Binder substitutions at a peroxiredoxin interface

The target is peroxiredoxin: MIEIGTVVEDFELKDQNEQSFKLSEFRGKKVLLSFHPLAWTSVCEKQMQSLEVNQDVFESLNTVAVGVSVDSVPCKKAWAEHIGIKKTRLLCDFWPHGKVAELLKVFRHFNGFSERANIIVDENGIVIFAKVYPIHELPDINEIIEFLKGR

The starting binder is: GLRKELQDALADAENKIGKNLDAYEKGVAKHSLLKRVFKALKAQYFHAVRIAKEVLAMKNPSDKDYEGALLGLKAMRNAFKALGKAIKKANQ

All structures and outcomes here are computed predictions, and none has been checked by experiment.

1. The first candidate makes the binder substitutions Arg36Val and Ala69Ile. Arg36 forms a salt bridge with target Glu18 and rests against Pro74, while Ala69 grazes target Asn111. Predicted binding is greatly reduced, and the binder has no reliable placement. Losing the salt bridge or crowding position 69 could be responsible. The starting binder remains the parent, the design on which the next candidate is built.

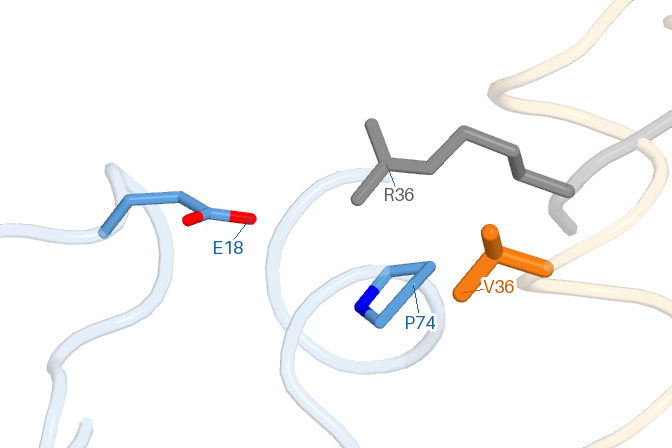
Arg36Val beside target Glu18 and Pro74, with the old side chain gray, the new one orange and target residues blue. Throughout, dashed lines are the polar contacts of just the one model drawn; only those that persist from model to model count as bonds in the text.

2. Met58His changes a loop residue lying against target Phe110, and Asn78Glu changes one that touches target Trp40 and hydrogen-bonds to its backbone. The pair is predicted to be harmful. His58 makes no lasting contact, Glu78 touches Trp40 without the hydrogen bond, and binder His47 loses its bond to the backbone of target Asn111. These losses probably outweigh new contacts elsewhere with target Cys75 and Phe110.

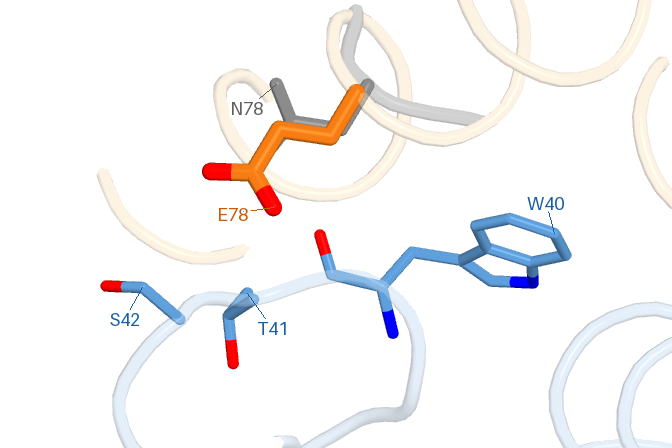
Asn78Glu with target Trp40, Thr41 and Ser42.

3. Ala79Asp and Ala82Glu replace two alanines in the binder's third helix, both seated against target Trp40. The predicted effect is strongly negative. No dependable binding arrangement emerges, plausibly because larger, charged groups are costly to bury against an indole ring.

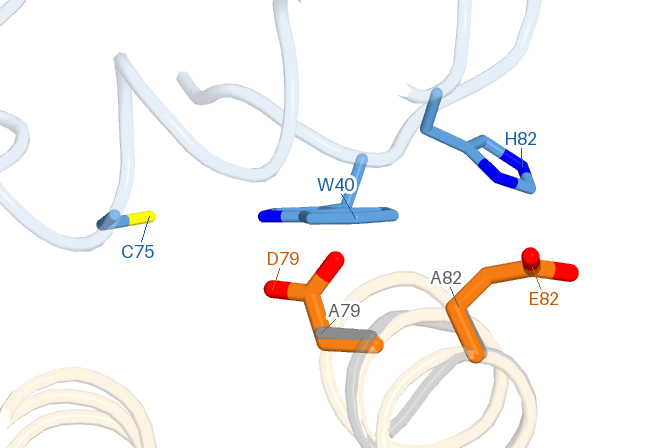
Ala79Asp and Ala82Glu laid onto the parent's pose, with target Trp40, Cys75 and His82.

4. Next come Glu67Lys and Gly68Met. Glu67 contacts target His136, and Gly68 lies just within reach of target Arg108, Asn111 and Phe113. Predicted binding is reduced. Yet Lys67 still meets His136, and Met68 presses against the glycine's neighbors and target Ile135. The contacts do not explain the result, and the charge reversal cannot be separated from the added bulk.

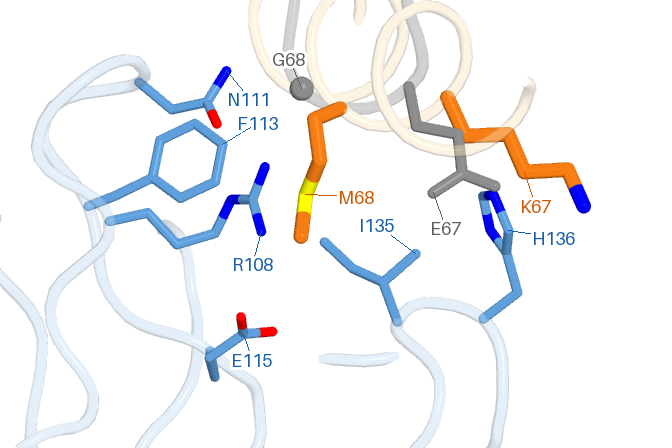
Gly68Met and Glu67Lys among target Arg108, Asn111, Phe113, Glu115, Ile135 and His136.

5. Ala75Thr alters a contact with target Leu38 and Trp40, while Asn78Gln lengthens the amide bonded to the Trp40 backbone. The predicted effect is negative. The binder shifts: Thr75 meets target Leu38 and Phe113, and Gln78 touches target Thr41 and bonds to the Ser42 backbone. The salt bridge to target Glu18 and the hydrogen bond to Asn111 disappear, suggesting that extra bulk here disturbs distant contacts.

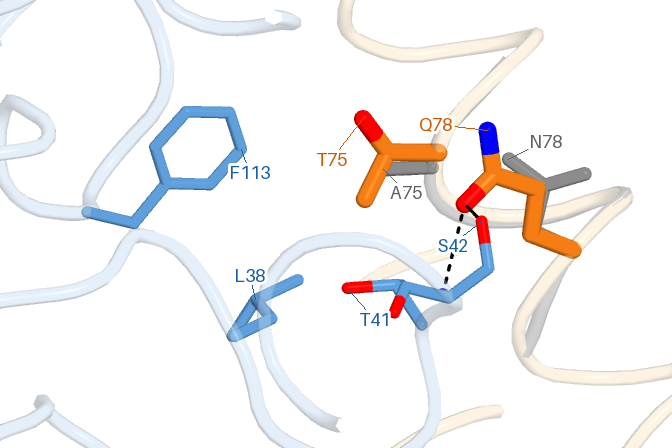
Ala75Thr and Asn78Gln, with the old binder laid onto the new pose, near target Leu38, Thr41, Ser42 and Phe113.

6. This candidate combines Asn20Arg with Lys64Asp. Asn20 has no regular target partner; Lys64 pairs with target Glu115 but also lies against the like-charged Arg108. Predicted binding is essentially unchanged, and the parent stays. Arg20 finds no partner either, while Asp64 forms a salt bridge with Arg108. That gain may be offset by the lost bridges to target Glu115 and Glu18.

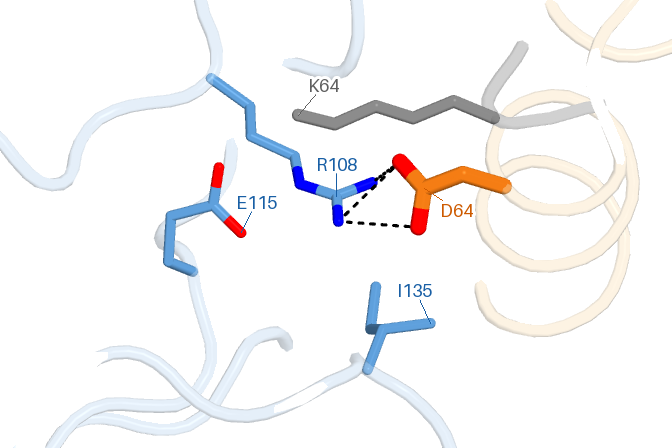
Lys64Asp with target Arg108, Glu115 and Ile135.

7. Gly72Phe and Ala75Val enlarge two residues facing target Leu38. Gly72 only brushes it, whereas Ala75 fits against both it and Trp40. Together they are predicted to be very harmful. The complex has no trustworthy geometry, perhaps because the helix runs too close to the target to accommodate both side chains.

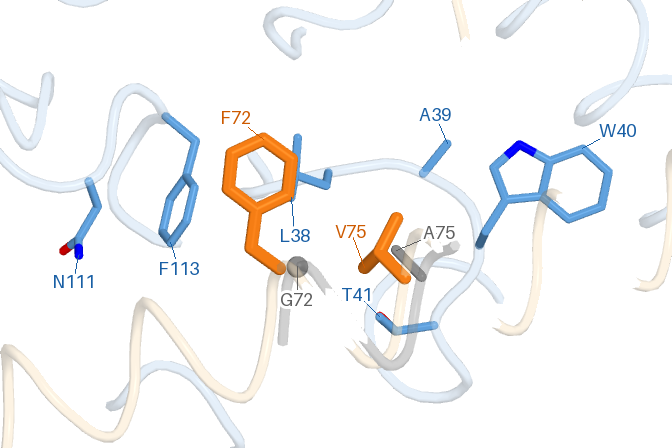
Ala75Val and Gly72Phe near target Leu38, Ala39, Trp40, Thr41, Asn111 and Phe113.

8. Gly68Thr is paired with Ala82Glu. The glycine skims target Arg108, Asn111 and Phe113, and the alanine meets target Trp40. Predicted binding is sharply reduced, with no clear placement of the binder. Ala82Glu is shared with candidate 3, which casts suspicion on a charge beside Trp40, although neither candidate isolates it.

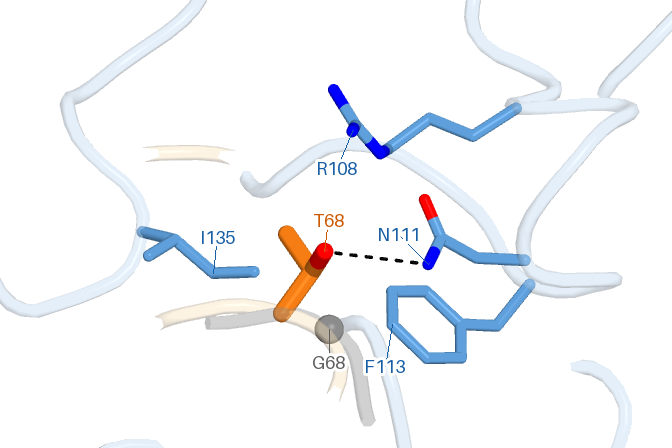
Gly68Thr with target Arg108, Asn111, Phe113 and Ile135.

9. Asn78Ile and Ala79Leu make two contacts with target Trp40 more hydrophobic. The predicted effect is large and negative, and the binding arrangement becomes uncertain. Isoleucine cannot supply asparagine's side-chain hydrogen bond, and leucine may overfill the alanine's space.

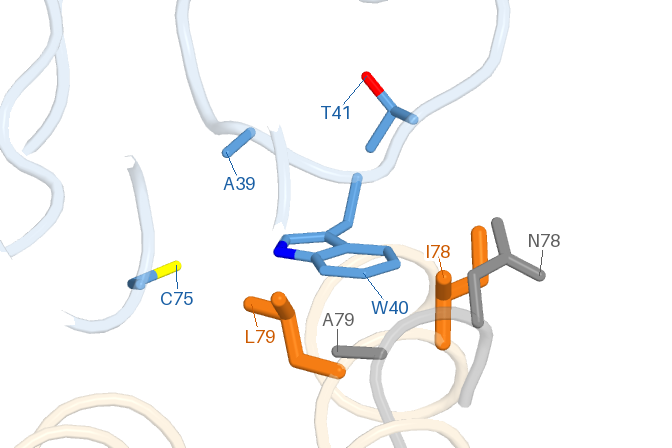
Asn78Ile and Ala79Leu beside target Ala39, Trp40, Thr41 and Cys75.

10. Lys74Glu reverses the charge of a residue that has only a glancing contact with target Trp40. Predicted binding is greatly improved. Glu74 lies against target Thr41 and hydrogen-bonds to both the backbone and side chain of Ser42, although binder Val37 loses touch with target Ala78. Ser42 sits where a loop enters a helix, and exposed backbone NH groups at such sites suit a carboxylate, which likely explains the gain. This candidate becomes the parent.

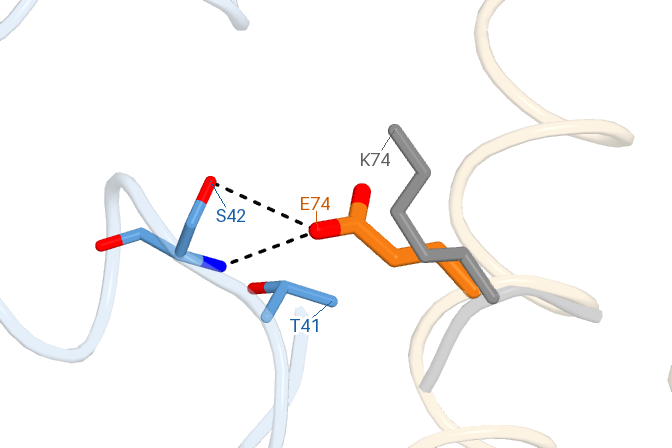
Lys74Glu with target Thr41 and Ser42.

11. Gln44Gly removes a side chain now in light contact with target Leu38, Asp71 and Cys75, and Glu74Lys replaces the partner of target Thr41 and Ser42. The combination is predicted to be very harmful. Gly44 holds no contact, and Lys74 again merely grazes Trp40. This mirrors candidate 10, so the lost Ser42 bonds probably dominate; the cost of Gly44 is unknown.

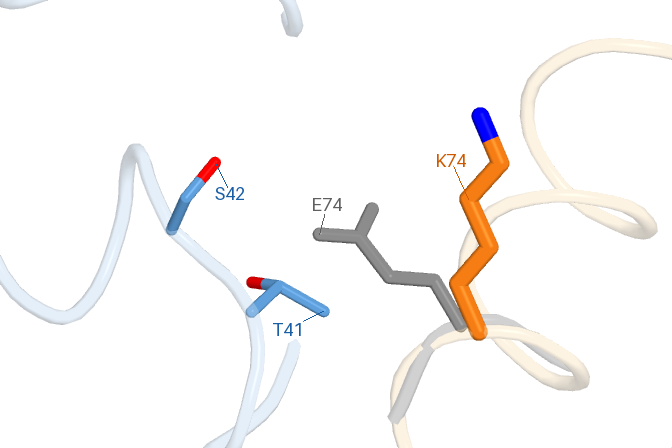
Glu74Lys beside target Thr41 and Ser42.

12. Leu33Phe accompanies Lys64Asp. Leu33 has no persistent target contact, while Lys64 touches target Arg108 and pairs with Glu115. The substitutions are predicted to be helpful, and both enter the parent. Phe33 reaches target Pro74, Lys77 and Ala78, whereas Asp64 only brushes Arg108. Since candidate 6 also carries Asp64 without a net gain, the aromatic ring covering this target helix is the likelier cause.

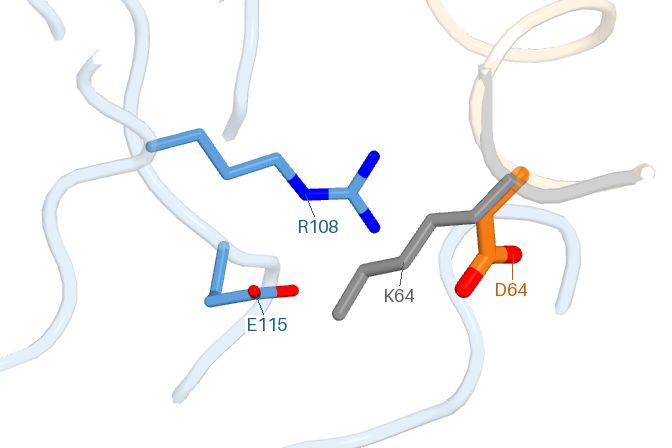
Lys64Asp near target Arg108 and Glu115.

13. Val37Leu extends a residue touching target Pro74 and Ala78, and Gly68Leu adds a side chain where glycine skims target Arg108, Asn111 and Phe113. Predicted binding is improved, making this the new parent. Leu37 keeps its partners and adds target Cys75; Leu68 settles against the glycine's neighbors and target Ile135. Either leucine may help by filling space at the interface.

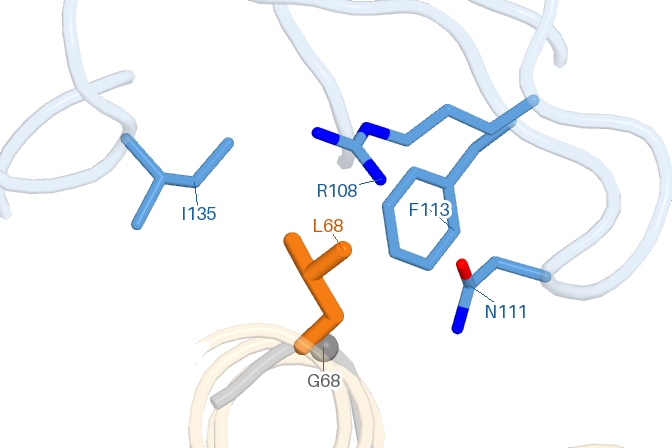
Gly68Leu among target Arg108, Asn111, Phe113 and Ile135.

14. Arg36Val and Asn78Phe replace the residues that form the salt bridge to target Glu18 and the hydrogen bond to the target's Trp40 backbone. The predicted effect is negative. Val36 still touches target Pro74 and Phe78 still touches Trp40, but both polar links are gone. Nonpolar contact apparently does not compensate.

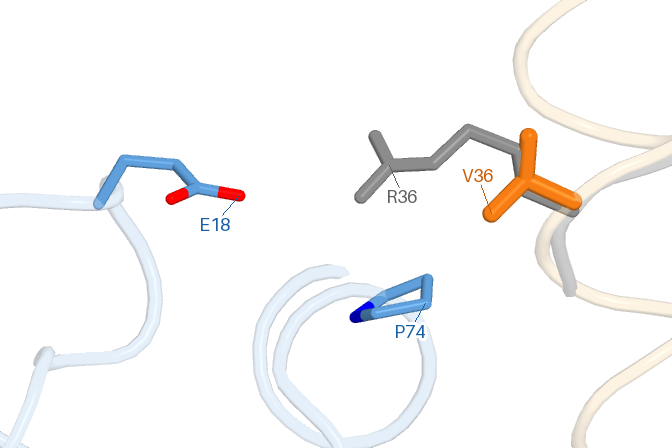
Arg36Val with target Glu18 and Pro74.

15. Ala69Gln comes with Glu74Leu. Ala69 is in faint contact with target Asn111, while Glu74 meets target Thr41 and bonds to the Ser42 backbone. Predicted binding is much reduced. Gln69 gains a hydrogen bond to Asn111, but Leu74 only skirts target Trp40. As with lysine at this position, the missing bond to Ser42 is the probable cause.

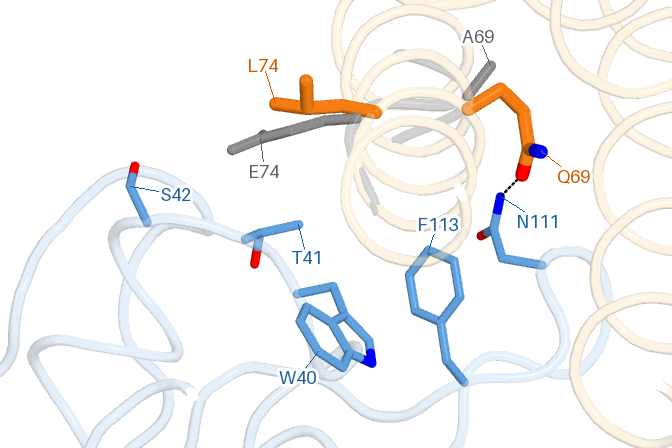
Glu74Leu and Ala69Gln with target Trp40, Thr41, Ser42, Asn111 and Phe113.

16. Glu25Lys changes a first-helix residue with no stable target contact, and Leu68Ser shortens the side chain nestled among target Arg108, Asn111, Phe113 and Ile135. The pair is predicted to be harmless but brings no clear gain, so the parent is kept. Lys25 stays unengaged, and Ser68 hydrogen-bonds to Arg108. That bond may replace the lost packing, or Leu68 may contribute little in the first place.

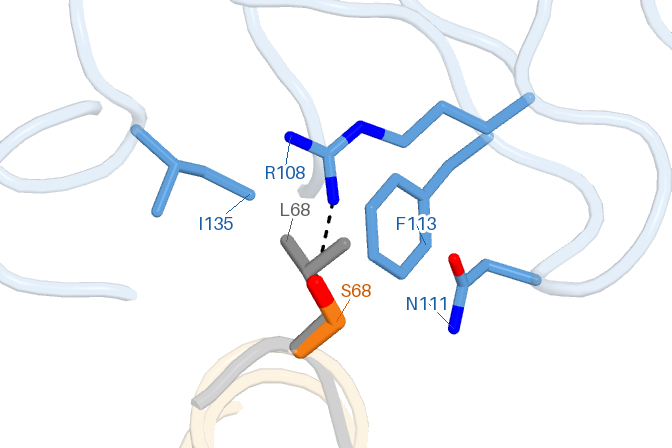
Leu68Ser beside target Arg108, Asn111, Phe113 and Ile135.

The best design overall is candidate 13, which carries Leu33Phe, Val37Leu, Lys64Asp, Gly68Leu and Lys74Glu. Its predicted binding is greatly improved over the start, and its interface is modelled with confidence.

Its sequence is: GLRKELQDALADAENKIGKNLDAYEKGVAKHSFLKRLFKALKAQYFHAVRIAKEVLAMKNPSDDDYELALLGLEAMRNAFKALGKAIKKANQ

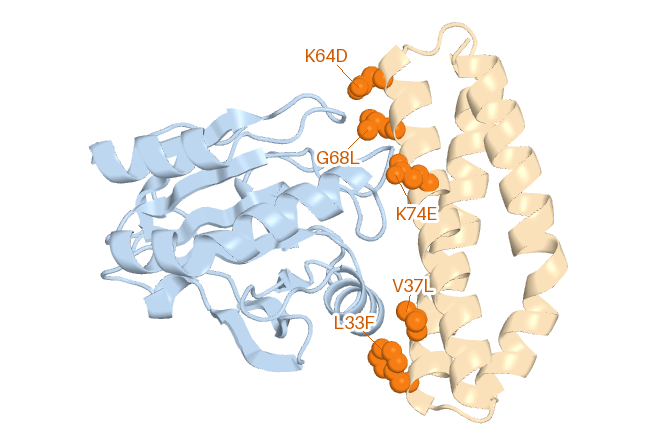
The whole final complex, with the target pale blue, the binder pale orange and side chains that differ from the start as orange spheres.

Against this target, the predictions most clearly favor glutamate at binder position 74, where it can accept a hydrogen bond from the backbone of target Ser42. It is the only gain traced to a single substitution. Around target Trp40, they favor small residues, the binder's Ala75, Ala79 and Ala82, together with Asn78 to bond to the backbone. Candidates that add bulk or charge here all fare worse, though each carries two substitutions.

On the binder's second helix, the predictions favor large hydrophobic residues, Phe33 and Leu37, against the target helix bearing Pro74 and Ala78, with binder Arg36 pairing with target Glu18. The modelled interface also has binder Ile51, Glu54, Val55 and Met58 around target Phe110, and hydrogen bonds from binder His47 and Glu67 to target Asn111 and His136, respectively. Binder position 68 appears to accept leucine or serine, and position 64 shows no clear charge preference. The changes to avoid, according to the predictions, are lysine or leucine at 74, crowding near target Leu38 and Trp40, and trading the polar links at binder positions 36 and 78 for hydrophobic contact alone.